The target is a bacterial protein containing an NADPH-dependent FMN reductase-like domain. Its site combines a helical stretch near the C-terminus, rich in aromatic residues and lysines, with a neighbouring patch of strand and loop. The binder is a 70-residue minibinder with two helices.

Target sequence: MSVLALSTSACPDSINYRGLLLLNNICNFDRVARLSDWNLPVVNVNGMEDPVPQSLLDLIDEMWKYDKFVFAVPEFTAMMSSSTKNLLDWLVVTNNMNLGHGEGYPFTKKHVIILTFTPSGNEGGSRHFEQTKEVFKKLGANVIYVEAFNDCWETVVPGNEQHFAKAGQRLNNYLSYQKDNSKHFKNKYLQWNQKWSNNGTGI

Starting binder: MTKEEQLKELREGYEEMQEEFQILSNVVFADMEQDLLDDEDREEYKQLEKDMREFTANFIKFIEAVEAQL

Here is the predicted structure of the unmutated complex.
């Protein structure tokens, strides 16, 4: 099962990209990438015959190689960043023009995690998740988890991988999910329940 | 092991199981939302959710009863 971790920030040195690099020490993504490397222009098409950037087609080809996705999405104005929206709009345009790999999007019917790395505290970085999840779901993504990481000017720094160890393990648990995990959980539950039921008193 | 230490172990085990069940539930709900589960998987999850609800209620009653003895 291959995983693409993609920062959708327009900034090449975004904390969203650097945050994915730190998580990569635990999660071992098959690729960590940043949207800025494709230099996508703001979406601007007048009709179905208008050309699309070759870099967009190259990005679509790359994304289709992966089974699961982790998107690090910047938050601006309590919404997804304009660069994230621009990517999604381009995907819709290319799909409407039949320029991709068939029906749907590279993440259609695939597990998707959405993260945000923000310098803000507390609820900063998390306000966009409900809207962002709905847009990704409308494009066919199975959004299985979202998380915001706060205070990232201080925490997303070289050598601070251990700060993200628990989050990385949690992401691994979501990314490694298989059908048999339900049976494994049920067996653990039954064993634990039997142990405490037989000990009746909790002593 | 003291009763207080036994209660701590029980609470930690419960928290671990709840976290694992939350992960399972999140993935299952995402797959159901996109119609990616067959009928067997749906029924297995429904039974597991019911079992976990019953366990949670019984566990809370058990813990409260033990705490009342302290």

Every structure and outcome here is a computer prediction, and none was measured at the bench. Each step edits the parent, meaning the best design so far, and is compared with it.

## Step 1: position 16

The binder's Glu16, in the first helix, forms a salt bridge with target Lys188. What happens if we change glutamate 16 to tyrosine?

Result: Computed binding holds about level, and the parent stays. Tyr16 hydrogen bonds to the same lysine, which may make up for the lost bridge.

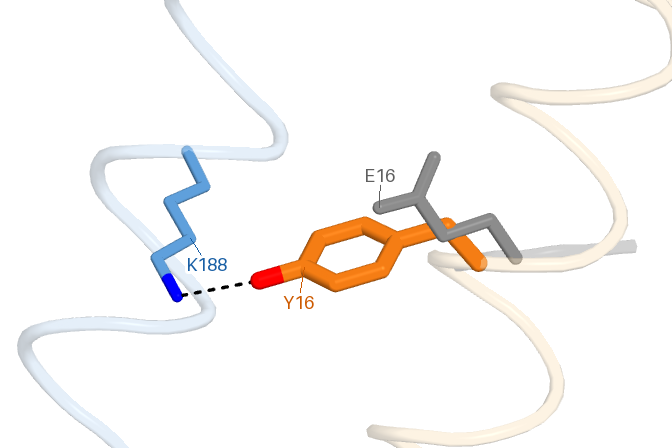
Glutamate 16 to tyrosine beside target Lys188, with the old side chain gray, the new one orange and the target's residues blue. These views use one predicted model apiece and draw its polar contacts as dashes; the text follows the consensus of the predictions, so the two can differ.

## Step 2: position 55

In the binder's second helix, Phe55 lies against target Tyr189, Trp192 and Asn193. Does adding a hydroxyl, phenylalanine 55 to tyrosine, matter?

Result: Computed binding goes up, giving a new parent. Tyr55 rests on target Phe185 and Tyr189, and binder Asn58 gains a hydrogen bond to Tyr189. The benefit may come from this local rearrangement.

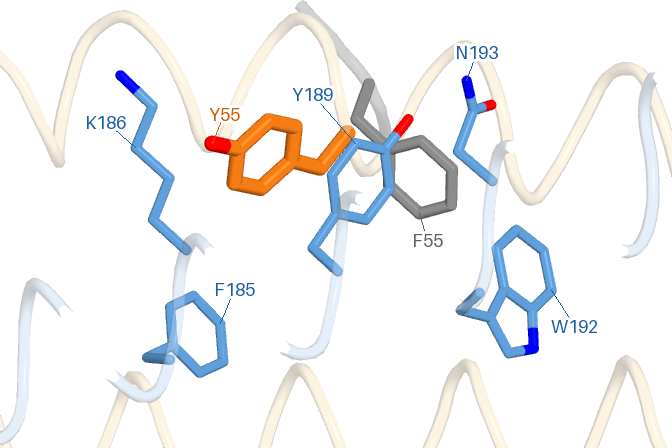
Phenylalanine 55 to tyrosine, with target Phe185, Tyr189, Trp192 and Asn193.

## Step 3: position 54

Binder Glu54 only grazes target Tyr189. What should we expect from glutamate 54 to aspartate?

Result: The prediction is about even, so the edit is not kept. Asp54 is just as peripheral and carries the same charge, which probably explains the tie.

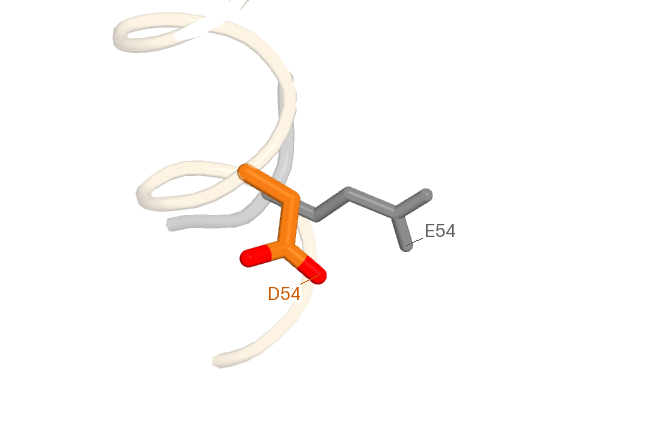
Glutamate 54 to aspartate, with no target residue near enough to draw.

## Step 4: position 55

The ring of binder Tyr55 meets target Phe185 and Tyr189. How does a branched side chain fare, tyrosine 55 to isoleucine?

Result: It comes out neither ahead nor behind in the prediction, and tyrosine stays. Ile55 touches target Tyr189 and Leu190, while the hydrogen bond to Tyr189 passes from binder Asn58 to Glu20. Gains and losses seem to cancel.

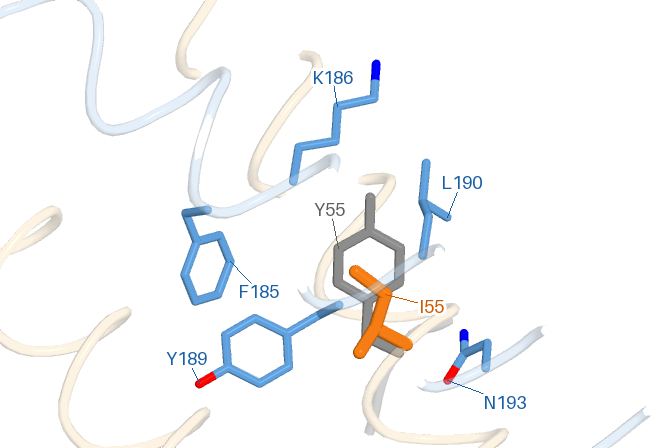
Tyrosine 55 to isoleucine, with target Phe185, Tyr189 and Leu190.

## Step 5: positions 23 and 44

Binder Ile23 sits against target Asn173 and Tyr174, while binder Glu44 skims Ser182 and Lys183. What comes of shrinking both, isoleucine 23 to valine and glutamate 44 to serine?

Result: The pair is predicted to stabilize the complex, and both edits carry forward. Val23 keeps the same partners, and Ser44 hardly reaches the target. Elsewhere, binder Met17 picks up target Lys188, and binder Asn58 hydrogen bonds to Asn193. The helices may settle better, but neither edit can be credited alone.

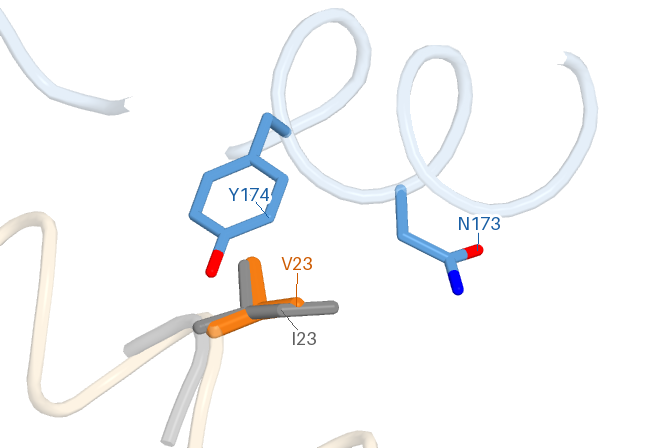
Isoleucine 23 to valine, with target Asn173 and Tyr174.

## Step 6: position 17

Binder Met17 nestles among target Phe185, Lys188 and Tyr189. What does another hydrophobic residue do here, methionine 17 to leucine?

Result: Computed binding goes down sharply. Leu17 keeps Phe185 and Lys188 but misses Tyr189, and binder Leu24 loses target Asn181 and Phe185. Methionine's longer, flexible chain probably fits where a branched one cannot.

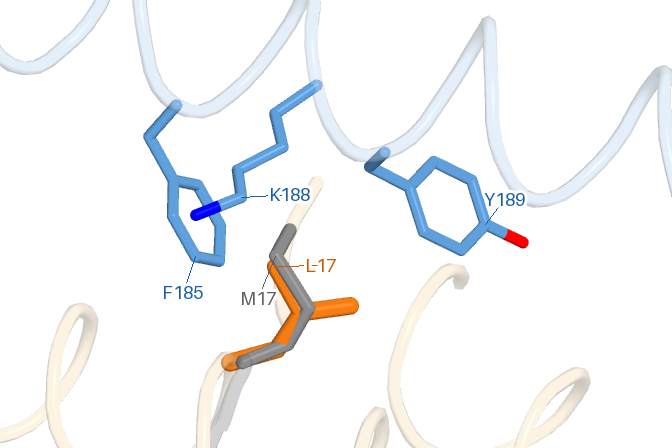
Methionine 17 to leucine, with target Phe185, Lys188 and Tyr189.

## Step 7: positions 6 and 20

Binder Gln6 touches target Trp196, and binder Glu20 lies against Phe185 and forms a salt bridge with Lys188. Where do glutamine 6 to phenylalanine and glutamate 20 to glutamine take us?

Result: The design comes out far behind in the prediction. Phe6 reaches target Trp196, Asn199 and Ile203, but Gln20 retains only Phe185. The lost salt bridge is a plausible cause, though the paired edits leave that open.

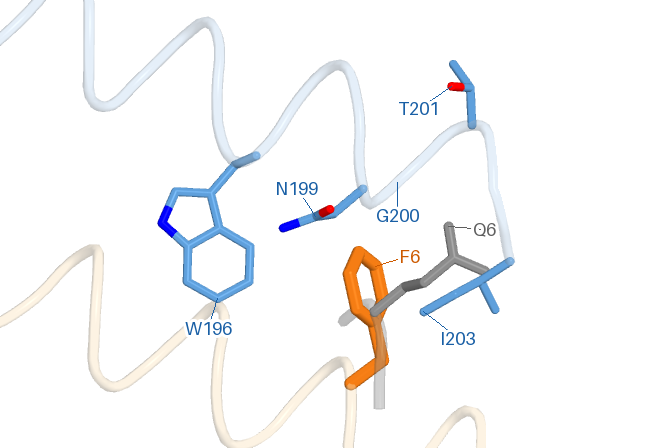
Glutamine 6 to phenylalanine, with target Trp196, Asn199 and Ile203.

## Step 8: positions 1 and 17

Binder Met1 has no consistent partner, whereas Met17 contacts target Phe185, Lys188 and Tyr189. What about methionine 1 to glutamate together with methionine 17 to glutamate?

Result: The edits are predicted to destabilize the complex severely, and the binder can no longer be placed reliably. Burying a charge among aromatic rings at position 17 is the likelier problem, although this step does not isolate it.

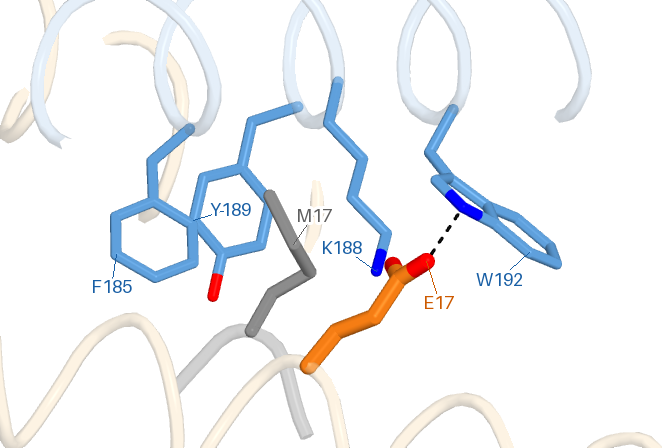
Methionine 17 to glutamate, with target Phe185, Lys188, Tyr189 and Trp192.

## Step 9: position 55

In the current parent, Tyr55 leans on target Tyr189 and Trp192. Which way does tyrosine 55 to leucine move things?

Result: Leucine comes out ahead in the prediction and joins the parent. It keeps both aromatic partners, and binder Gln34 gains contact with target Gly140. Its shape may suit the space between the rings, though the contacts do not clearly show why it gains where isoleucine only tied.

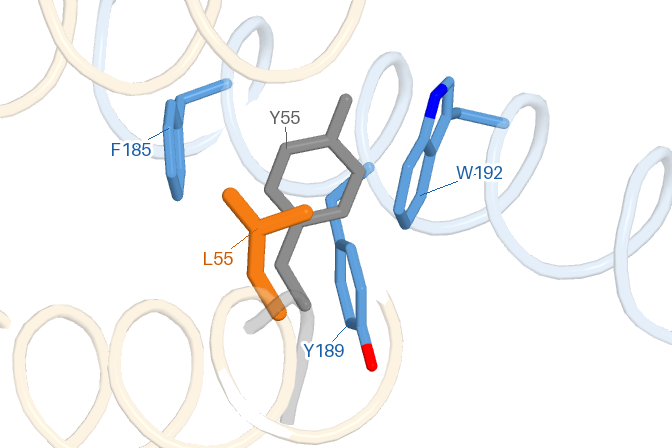
Tyrosine 55 to leucine, with target Phe185, Tyr189 and Trp192.

## Step 10: positions 26 and 54

Binder Asn26 hydrogen bonds to target Tyr174 and the backbone of Ile144, and binder Glu54 now rests on Tyr189. What if both turn hydrophobic, asparagine 26 to valine and glutamate 54 to leucine?

Result: Computed binding goes down a long way. Val26 still touches Tyr174, but its side chain cannot hydrogen bond, and Leu54 scarcely meets Tyr189. Losing the polar anchor at position 26 may be responsible, though either edit could contribute.

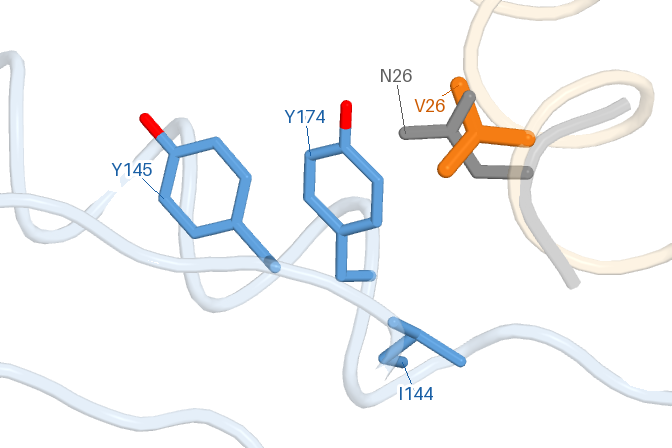
Asparagine 26 to valine, with target Ile144, Tyr145 and Tyr174.

## Step 11: position 62

Binder Phe62 contacts target Trp192, Asn193, Trp196 and Ser197. What does a hydroxyl do here, phenylalanine 62 to tyrosine?

Result: This variant falls far behind in the prediction. The binder shifts, Tyr62 merely brushes target Asn199, and binder Gln6 and Glu9 leave Trp196. The snug site probably has no room for the hydroxyl.

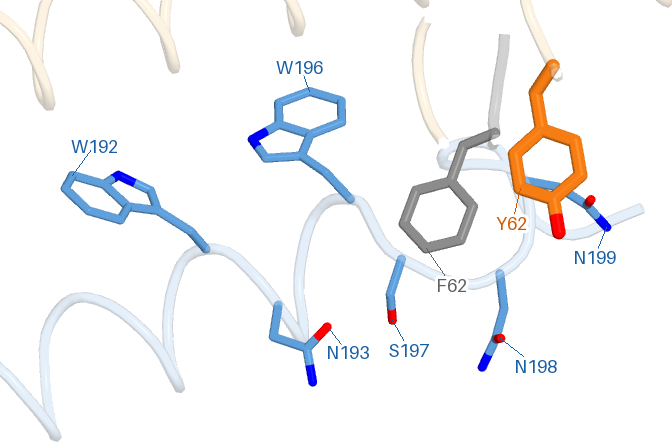
Phenylalanine 62 to tyrosine, with target Trp192, Asn193, Trp196 and Asn199.

## Step 12: position 34

Binder Gln34 hydrogen bonds to the backbone of target Lys137 and Ala141, and lies against Gly140 and Asn142. How does this patch take a large ring, glutamine 34 to tryptophan?

Result: Computed binding goes down steeply, and no trustworthy arrangement of the complex emerges. Tryptophan is probably too bulky, and unable to reproduce the amide's hydrogen bonds.

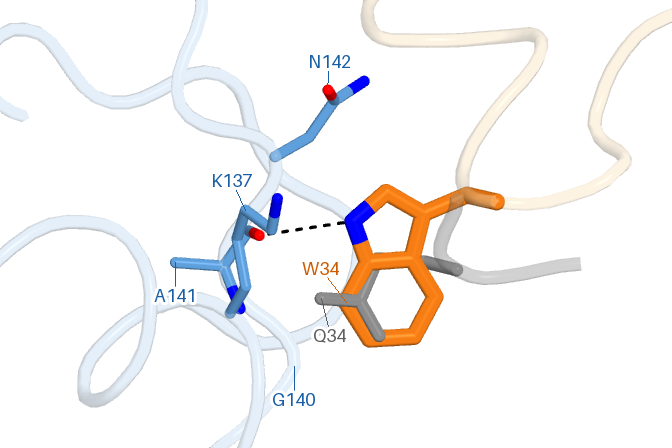
Glutamine 34 to tryptophan, with target Lys137, Gly140, Ala141 and Asn142.

## Step 13: position 34

Take the same Gln34, bonded to the target backbone at Lys137 and Ala141. What happens with something small, glutamine 34 to valine?

Result: The edit is predicted to destabilize the complex greatly. Val34 touches only target Asn142, and the backbone bonds are gone. Since large and small replacements both lose, the amide itself seems to matter.

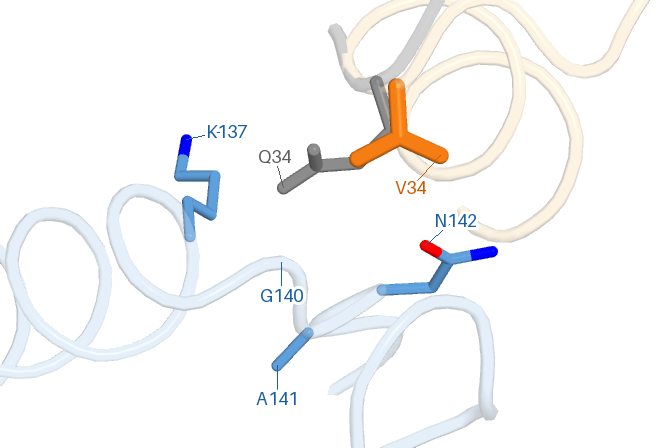
Glutamine 34 to valine, with target Lys137, Gly140, Ala141 and Asn142.

## Step 14: position 55

Binder Leu55 sits against target Tyr189 and Trp192. How does the original residue perform in this newer setting, leucine 55 to phenylalanine?

Result: It comes out far behind in the prediction, so leucine stays. Phe55 keeps both partners and adds Asn193, but binder Gln6, Met17 and Gln34 lose target Trp196, Lys188 and Gly140, respectively, as other contacts form. The rigid ring may alter how the whole binder sits.

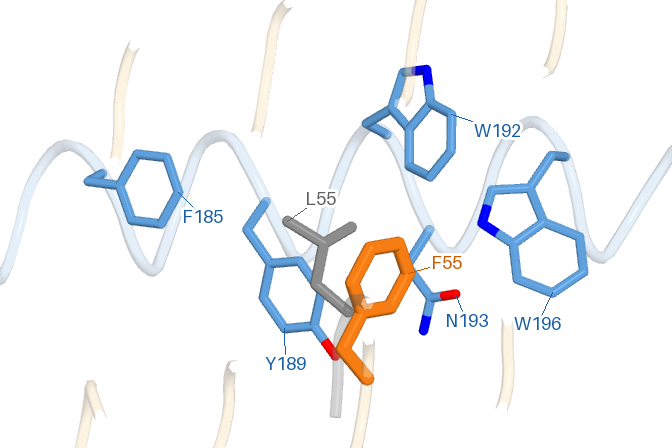
Leucine 55 to phenylalanine, with target Tyr189, Trp192 and Asn193.

## Step 15: positions 10 and 31

Binder Leu10 lies on target Trp192 and Trp196, and binder Asp31 hydrogen bonds to His111 and Asn142. What is your guess for leucine 10 to aspartate plus aspartate 31 to glutamate?

Result: Computed binding goes up, and both edits enter the parent. Asp10 forms a salt bridge with target Lys195 and a hydrogen bond to Trp196, which binder Tyr14 now also touches. Glu31 only grazes His111. The new polar contacts may outweigh those lost, but the edits are not tested separately.

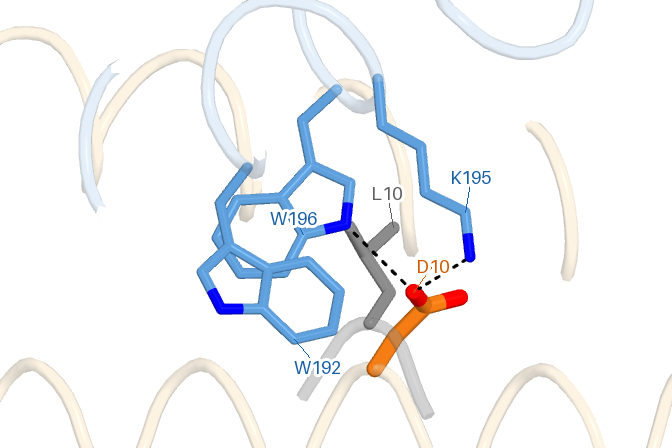
Leucine 10 to aspartate, with target Trp192, Lys195 and Trp196.

## Step 16: positions 14 and 62

Binder Tyr14 and Phe62 both meet target Trp196, and Phe62 also reaches Asn199 and Gly200. What follows from tyrosine 14 to leucine and phenylalanine 62 to methionine?

Result: The prediction puts this pair far behind. Both new residues still touch Trp196, but Met62 misses Asn199 and Gly200. Flat rings may cover this surface better, though we cannot say which edit costs more.

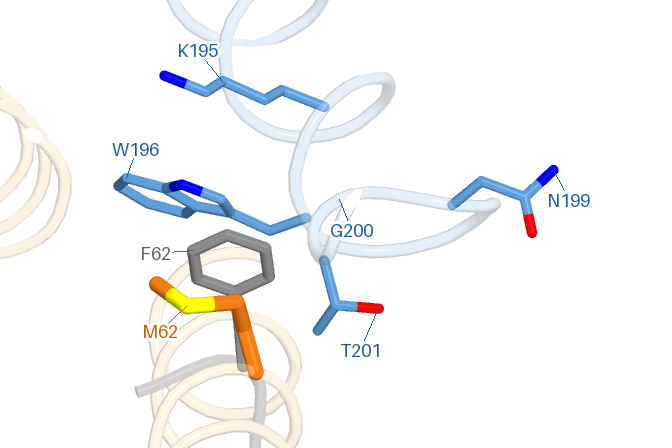
Phenylalanine 62 to methionine, with target Trp196, Asn199 and Gly200.

## Step 17: positions 23 and 58

Binder Val23 contacts target Asn173, Tyr174 and Tyr177. Binder Asn58 hydrogen bonds to Asn193 and rests on Trp196 and Ser197. How do valine 23 to methionine and asparagine 58 to glutamate fare?

Result: Together they are predicted to destabilize the complex strongly. Met23 keeps only Tyr174, Glu58 finds no lasting partner, and binder Asp10 loses its salt bridge and hydrogen bond. Either longer side chain may be a poor fit.

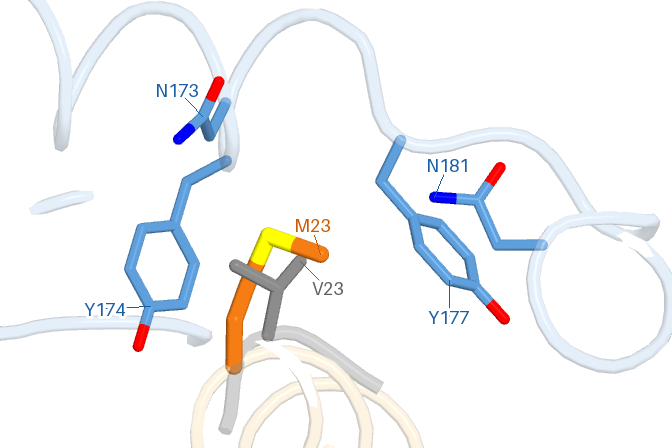
Valine 23 to methionine, with target Asn173, Tyr174 and Tyr177.

## Step 18: position 51

Binder Asp51 forms a salt bridge with target Lys186 and touches Tyr189. With aromatic neighbours so close, what does aspartate 51 to phenylalanine do?

Result: Computed binding goes down by a wide margin, and the parent stays. Phe51 contacts target Phe185, Lys186, Tyr189 and Asn193, but this broader packing apparently cannot replace the charge pair.

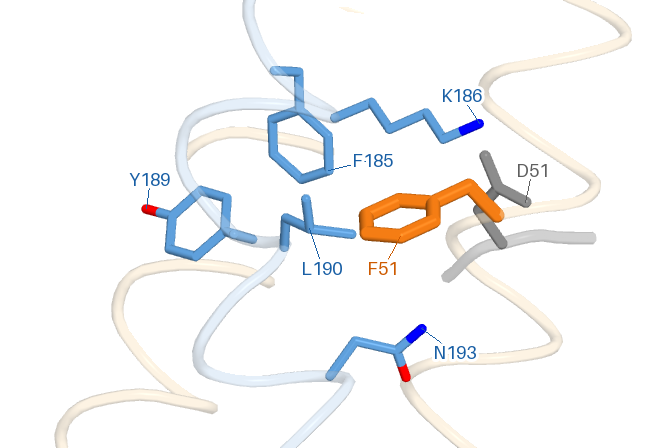
Aspartate 51 to phenylalanine, with target Phe185, Lys186, Tyr189 and Asn193.

## What does this target want?

The best design comes from step 15 and is far ahead of the start in the prediction, with a confidently modelled interface. It carries leucine 10 to aspartate, isoleucine 23 to valine, aspartate 31 to glutamate, glutamate 44 to serine and phenylalanine 55 to leucine.

Final binder: MTKEEQLKEDREGYEEMQEEFQVLSNVVFAEMEQDLLDDEDRESYKQLEKDMRELTANFIKFIEAVEAQL

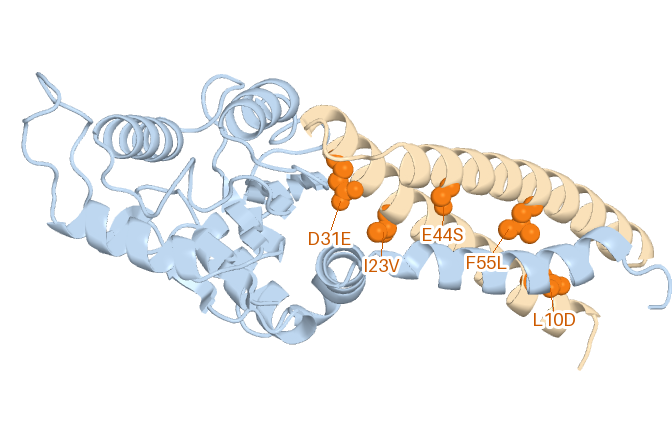
The final complex, with the target pale blue, the binder pale orange and side chains that differ from the start as orange spheres.

The predictions favor a closely fitted hydrophobic face against target Phe185, Tyr189, Trp192 and Trp196. On the binder, that means flexible methionine at 17, leucine at 55 and phenylalanine at 62, supported by Phe21, Leu24, Leu48 and Phe59, which are never edited.

Around that face, they favor specific polar partners: glutamine at binder position 34 for the target's backbone, and aspartate at 51 for Lys186. Paired edits suggest, less firmly, acids at 10 and 20 facing target Lys195 and Lys188, asparagines at 26 and 58, and a compact residue at 23.

They disfavor leucine and probably charge at 17, phenylalanine at 55, tyrosine at 62, and hydrophobic replacements for the polar anchors at 34 and 51. On this surface, shape and polar pairing appear to count for more than simply touching more of the target.